A binder for this site on an AcrR-family DNA-binding transcriptional regulator from Bacillaceae faced a mixed surface. Aromatic and aliphatic side chains lay among charged groups and exposed backbone, so covering the greasy parts risked stranding polar atoms without partners.

Target sequence: MKEAIRDAAVRHFNAYGYEGVKMNRIAEELGIRKQSLSYHYASKSKLLTDTYANAMKEEVIFLEEFFCQAKSLEPKETLTQLLKETQQRYYKQPSVAFLQSMSFKAPLETSDLIISYYREYLHAFKQQIMNIANHPIITCTPDQLATSFITLFDGLVIQLVYENAESFHRSSQISFEIFWKGATYLE

Starting binder, a 64-residue minibinder: GALEYLRELAAEVDLKDDDAFKTVAGTMHSYFRAAIRNGASDEELKGMRELYRSFQRRYLEAKR

This is the structural model for those sequences.
């Protein structure tokens, strides 16, 4: 039941924003009474924070599984495949779009929780990129690789949230090529 | 610094222009992610989110 409620909540938060979501509309979509929904989630704020926590947990799991499976790839292919899957998942998985928007747009009373989850994600992401820096083709430090890639990755995600896939694709190609030249530069 | 700049940017935008709103919102979000990466305090991060929420509220009111 909670999973079905969270899935509907993701679609409603994506469609209407936090302010526009109404709990009775979620209950109606699921074919349950509002009292049944309220039993699981006493407020919209509680529904948001549980839904966000679940989406972030899934994103950390994705990250771990992606880099585990990518061990057989060269570092360049690993990073370009991650960018490709980021774009695809953003449009195909409502929880990913929800996560990327609500990390910033969520109401103030949820700030501590959301920031805490985002820091955990960022730590995991940084560790995965730093591990790639052990490969001989990488000539910059692990910190340089992770900092520069995550910086361009964040800018690209902003384009998905506020612009479109075409902007993401064009910027991704341009910025990654320059980044890669720097990351593999031989003096 | 960054929060002060963002406040000035938000104050000057035409809130009836949807593209201008999205551009400023995107700028705020970008600074927020940079602040987290650079180890900003919880208080500074909350300030950036407070600014966005105030800005969004003004935008929605302007569209009535």

All structures and outcomes here were computed, not measured, and may not reflect real binding. Substitutions were made in the binder; the residues they touched belong to the target.

## Step 1: Positions 36 and 52

I to V at position 36 came with Y to K at position 52. In the starting design, I36 on helix 2 rested on Y118, and Y52 on helix 3 lay against F104 and K105. The variant was predicted to lose much affinity. No reliable complex emerged, and neither substitution could be blamed alone.

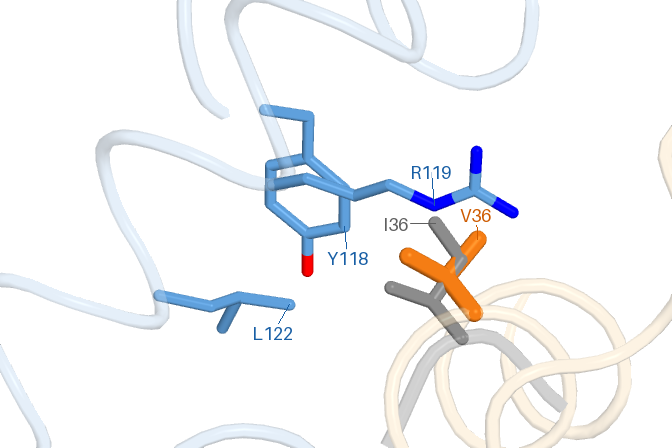
I to V at position 36 near Y118, R119 and L122, with the old side chain gray, the new one orange and target residues blue. Here and below, any dashes link polar atoms that lie close in one sampled model; only those that persist from model to model count as bonds in the text.

## Step 2: Positions 32 and 50

F to I at position 32 accompanied E to D at position 50. F32 touched F104, and E50 touched L108. The modelled interface bound far worse, with no dependable placement. Either smaller side chain may have fallen short of its partner.

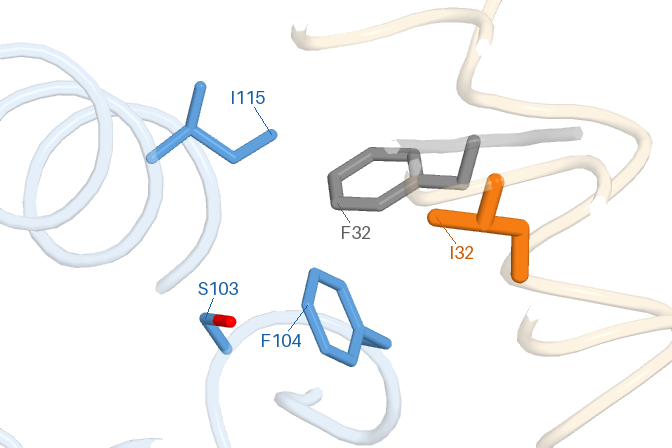
F to I at position 32, with S103, F104 and I115.

## Step 3: Positions 29, 37 and 49

This step combined H to L at position 29 with R to K at positions 37 and 49. H29 touched F104 and I158 and hydrogen-bonded to Y162; R37 formed a salt bridge with D154; R49 hydrogen-bonded to S111 and the backbone of F104 and A106. Predicted affinity went down sharply. The binding geometry was uncertain, though leucine could not have kept the histidine's hydrogen bond.

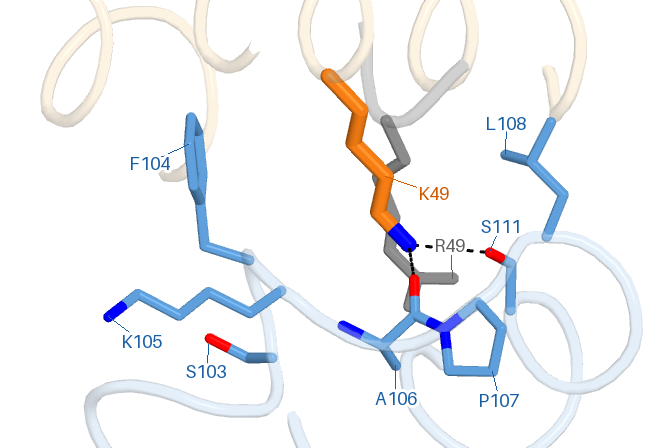
R to K at position 49, with S103 through L108 and S111.

## Step 4: Positions 30, 37 and 52

S to I at position 30 joined R to Y at position 37 and Y to V at position 52. S30 grazed I158, R37 met T151 and D154, and Y52 covered F104 and K105. The variant was expected to lose much affinity, and no convincing complex formed. Losing the salt bridge or the ring at 52 may have contributed.

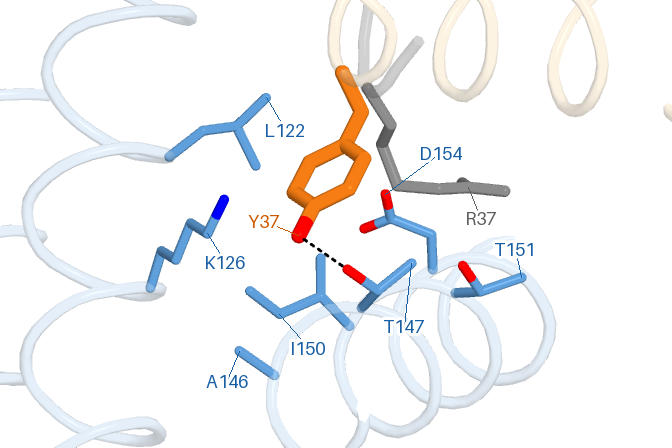
R to Y at position 37, with I150, T151 and D154 among its neighbors.

## Step 5: Position 49

R to Q at position 49 replaced the arginine that reached F104, A106 and S111. The modelled interface bound better, and this became the running best. Q49 kept the S111 hydrogen bond and found the backbone of S103, which the binder's F32 now also touched. A shorter, uncharged side chain may have fitted this spot more easily.

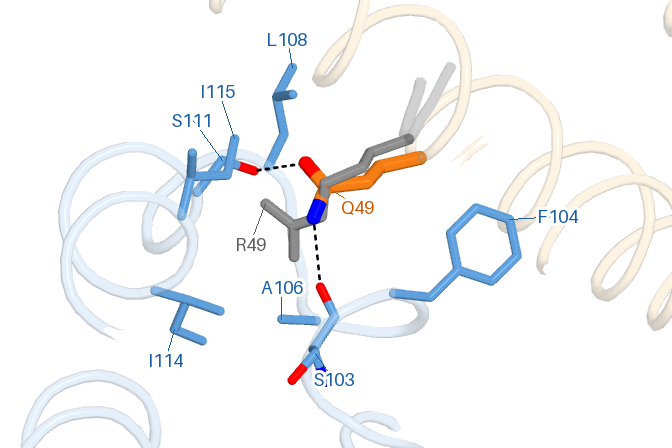
R to Q at position 49, with S103, F104, A106 and S111.

## Step 6: Position 22

K to R at position 22 changed a helix 2 residue that only brushed Y162. Predicted affinity stayed about the same, and lysine was retained. Arginine lay more fully against Y162, apparently to little benefit.

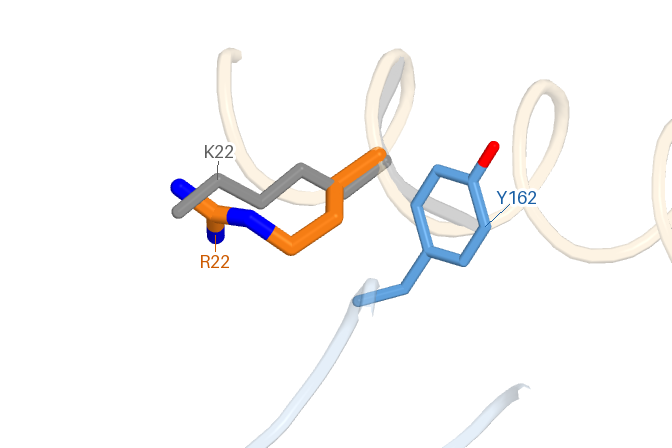
K to R at position 22, with Y162.

## Step 7: Positions 33 and 52

R to Y at position 33 was paired with Y to R at position 52. R33 hydrogen-bonded to Q100 and Y118 and formed a salt bridge with D154; Y52 lay on F104 and K105. The variant was predicted to lose much affinity. Y33 still bonded to Q100 but lost the salt bridge and the Y118 hydrogen bond, while R52 brought positive charge close to K105. Either change could have been costly.

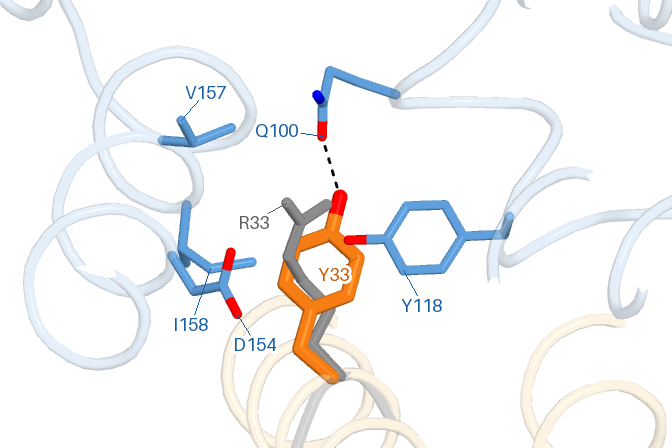
R to Y at position 33, with Q100, Y118, D154 and I158.

## Step 8: Position 33

R to K at position 33 altered the same partner of Q100, Y118 and D154. The modelled interface bound better, and K33 was carried forward. Lysine kept the hydrogen bonds and salt bridge, so the contacts did not explain the gain.

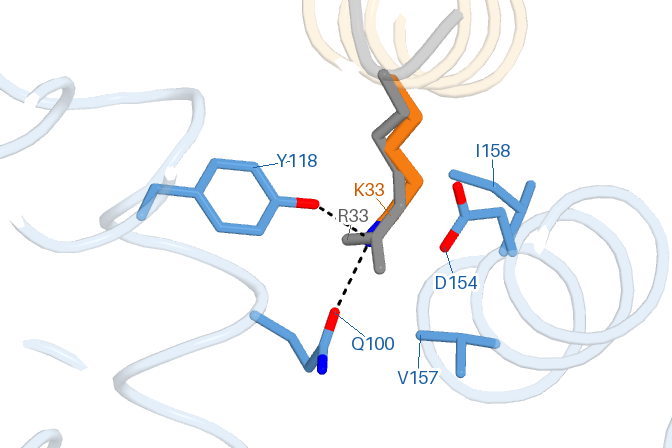
R to K at position 33, with Q100, Y118, D154 and I158.

## Step 9: Position 36

I to V at position 36 was now made alone, where isoleucine touched Y118, R119 and L122. Predicted affinity barely moved, and I36 stayed. Valine gave up only R119. This tolerance pointed to lysine at 52 as the likelier problem in step 1, although the background had since changed.

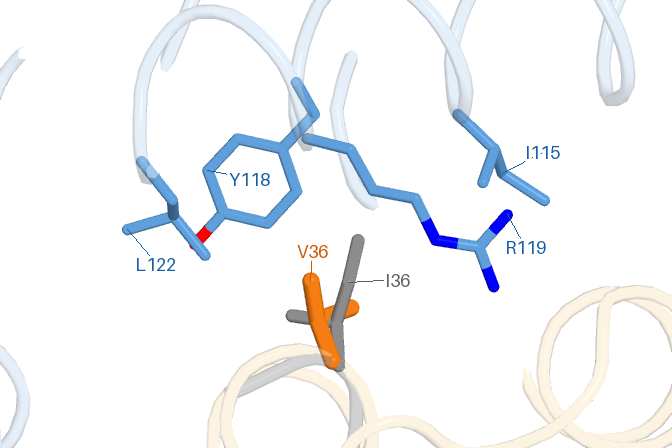
I to V at position 36, with I115, Y118, R119 and L122.

## Step 10: Positions 36 and 52

I to E at position 36 came with Y to L at position 52. I36 sat against Y118, R119 and L122, and Y52 against F104 and K105. The variant was expected to lose much affinity and could not be placed reliably. A carboxylate in a largely greasy patch, the missing ring, or both may have been responsible.

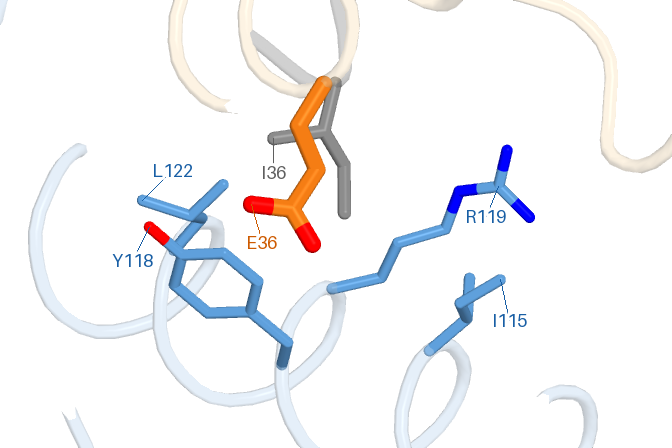
I to E at position 36, overlaid on the earlier design's pose, with I115, Y118, R119 and L122.

## Step 11: Positions 26 and 53

G to S at position 26 accompanied R to H at position 53. G26 skimmed I158 and Y162; R53 touched P107, paired with the target's E19 and hydrogen-bonded to the K105 backbone. The modelled interface bound better, and both substitutions entered the running best. S26 rested on Y162, while H53 gave up E19 but bonded to the backbone of K105 and A106 and touched L108. Closer fit at either position may have helped.

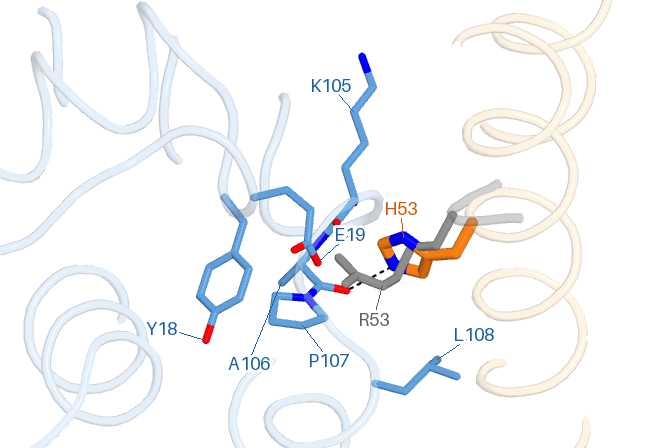
R to H at position 53, with E19 and K105 through L108.

## Step 12: Position 29

H to W at position 29 replaced the histidine lying among F104, I158 and Y162. Predicted affinity went down steeply. Tryptophan additionally reached Q100, S101 and V161, but the Y162 hydrogen bond vanished, and the binder's Q49 lost contact with F104. The larger ring probably disturbed a snug, partly polar fit.

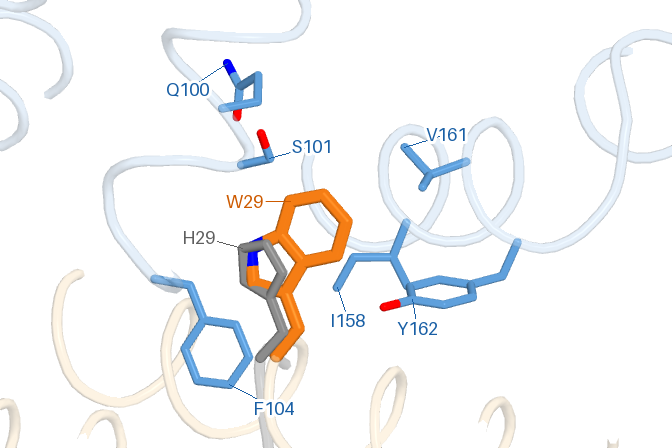
H to W at position 29, with Q100, S101, F104, I158, V161 and Y162.

## Step 13: Positions 25, 32 and 42

This step combined A to V at position 25, F to W at position 32 and D to N at position 42. A25 scarcely reached F104 and Y162, F32 touched F104 and Y118, and D42 paired with R119 but sat near the like-charged D112. The variant was predicted to gain affinity and became the running best. V25 rested on Y162, W32 added S103, and N42 hydrogen-bonded to both D112 and R119. Fuller packing and relief of repulsion were plausible causes, though their shares could not be separated.

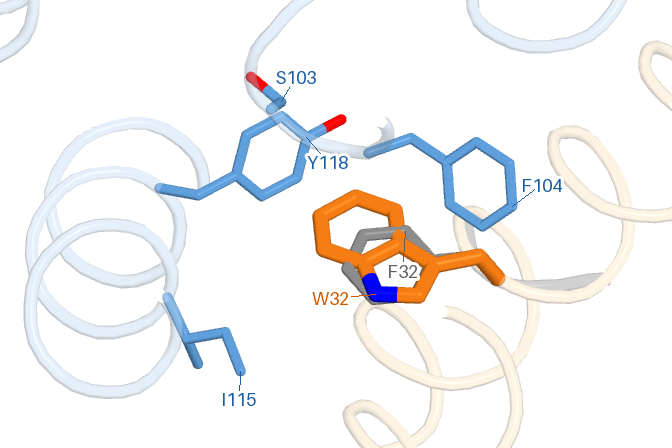
F to W at position 32, with S103, F104, I115 and Y118.

## Step 14: Position 49

Q to I at position 49 removed the amide that bonded to S111 and the backbone of S103 and F104. The modelled interface bound about as well, and Q49 was kept. Isoleucine lay against F104 and L108, so nonpolar contact may have offset the lost hydrogen bonds.

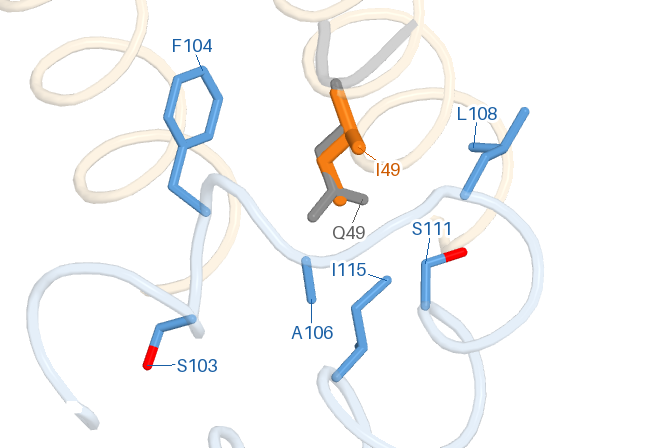
Q to I at position 49, with S103, F104, L108 and S111.

## Step 15: Position 40

A to I at position 40 changed a loop residue whose backbone hydrogen-bonded to R119. Predicted affinity stayed about level, and alanine remained. The bond persisted, and the larger side chain found no partner, which probably explained the indifference.

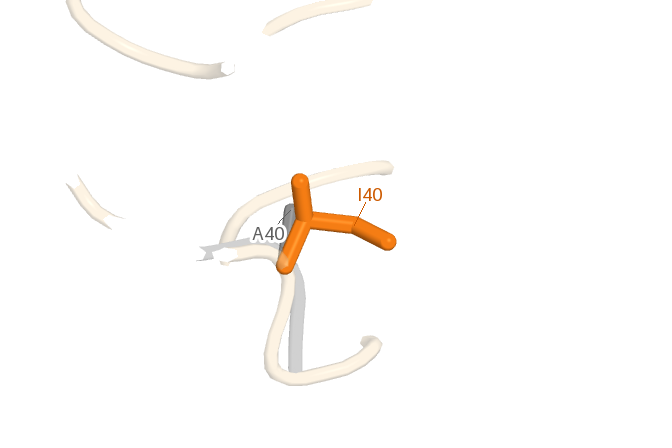
A to I at position 40, with no target residue close enough to draw.

## Step 16: Position 52

Y to F at position 52 removed the hydroxyl from the ring on F104 and K105. The variant was expected to keep roughly the affinity of the running best, which retained tyrosine. Phenylalanine made the same contacts, suggesting that the ring did the work.

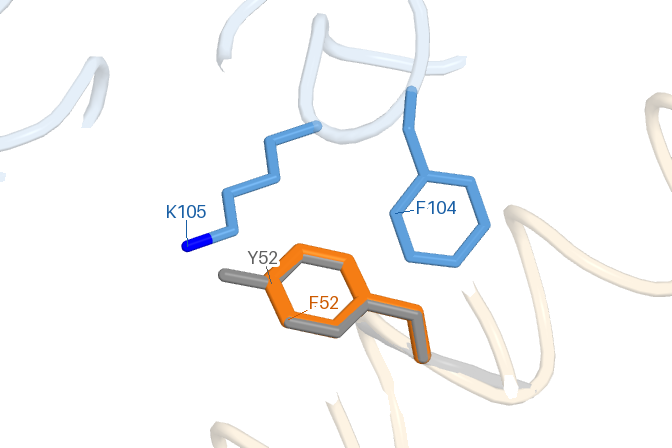
Y to F at position 52, with F104 and K105.

## Step 17: Positions 30, 40 and 53

S to L at position 30 joined A to P at position 40 and H to R at position 53. S30 grazed I158, A40 bonded to R119, and H53 engaged K105, A106 and L108. The modelled interface bound worse, and the variant was set aside. L30 touched I158 and P40 kept its backbone bond, while R53 regained E19 but lost A106 and L108. This was consistent with a preference for histidine, without isolating it.

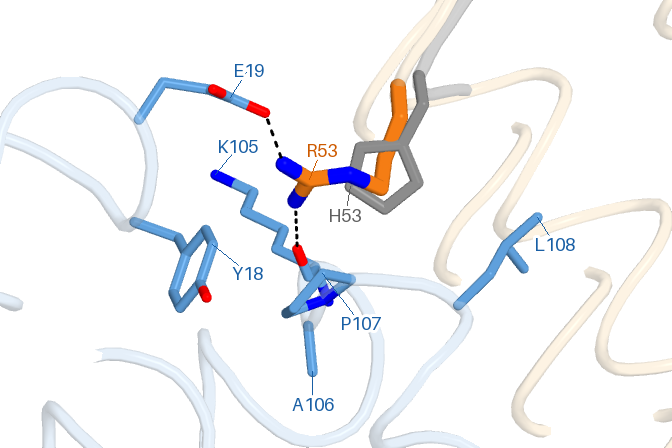
H to R at position 53, with E19 and K105 through L108.

## What the target wanted

The best design came from step 13 and carried V25, S26, W32, K33, N42, Q49 and H53. Its interface was modelled with confidence, and it was predicted to bind far better than the starting design.

Final binder: GALEYLRELAAEVDLKDDDAFKTVVSTMHSYWKAAIRNGASNEELKGMQELYHSFQRRYLEAKR

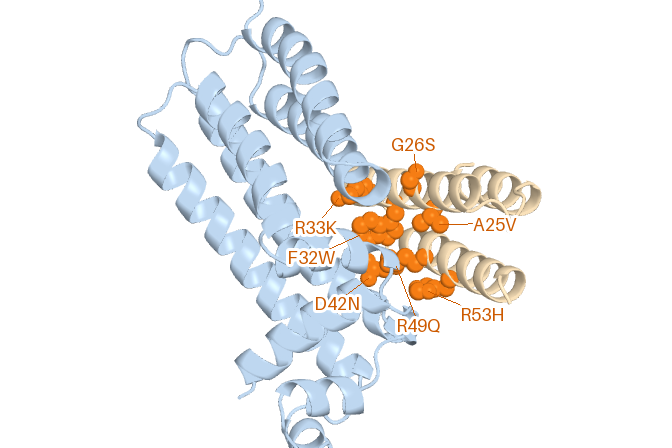
The final complex, with the target pale blue, the binder pale orange and side chains that differ from the start as orange spheres.

The predictions favored aromatic binder residues at 32 and 52 around the target's F104, histidine at 29 beside Y162, and isoleucine or valine at 36 against Y118 and L122. Opposite the target's D154 they favored positive charge, with lysine at 33 and the original arginine at 37. At 49, uncharged glutamine or isoleucine served. Valine at 25, serine at 26, tryptophan at 32, asparagine at 42 and histidine at 53 were supported only in combination.

The clearest change to avoid was tryptophan at 29. Every variant that lost the ring at 52, lost the charge at 33 or 37, or put an acid at 36 also fared far worse in prediction, though each carried other substitutions.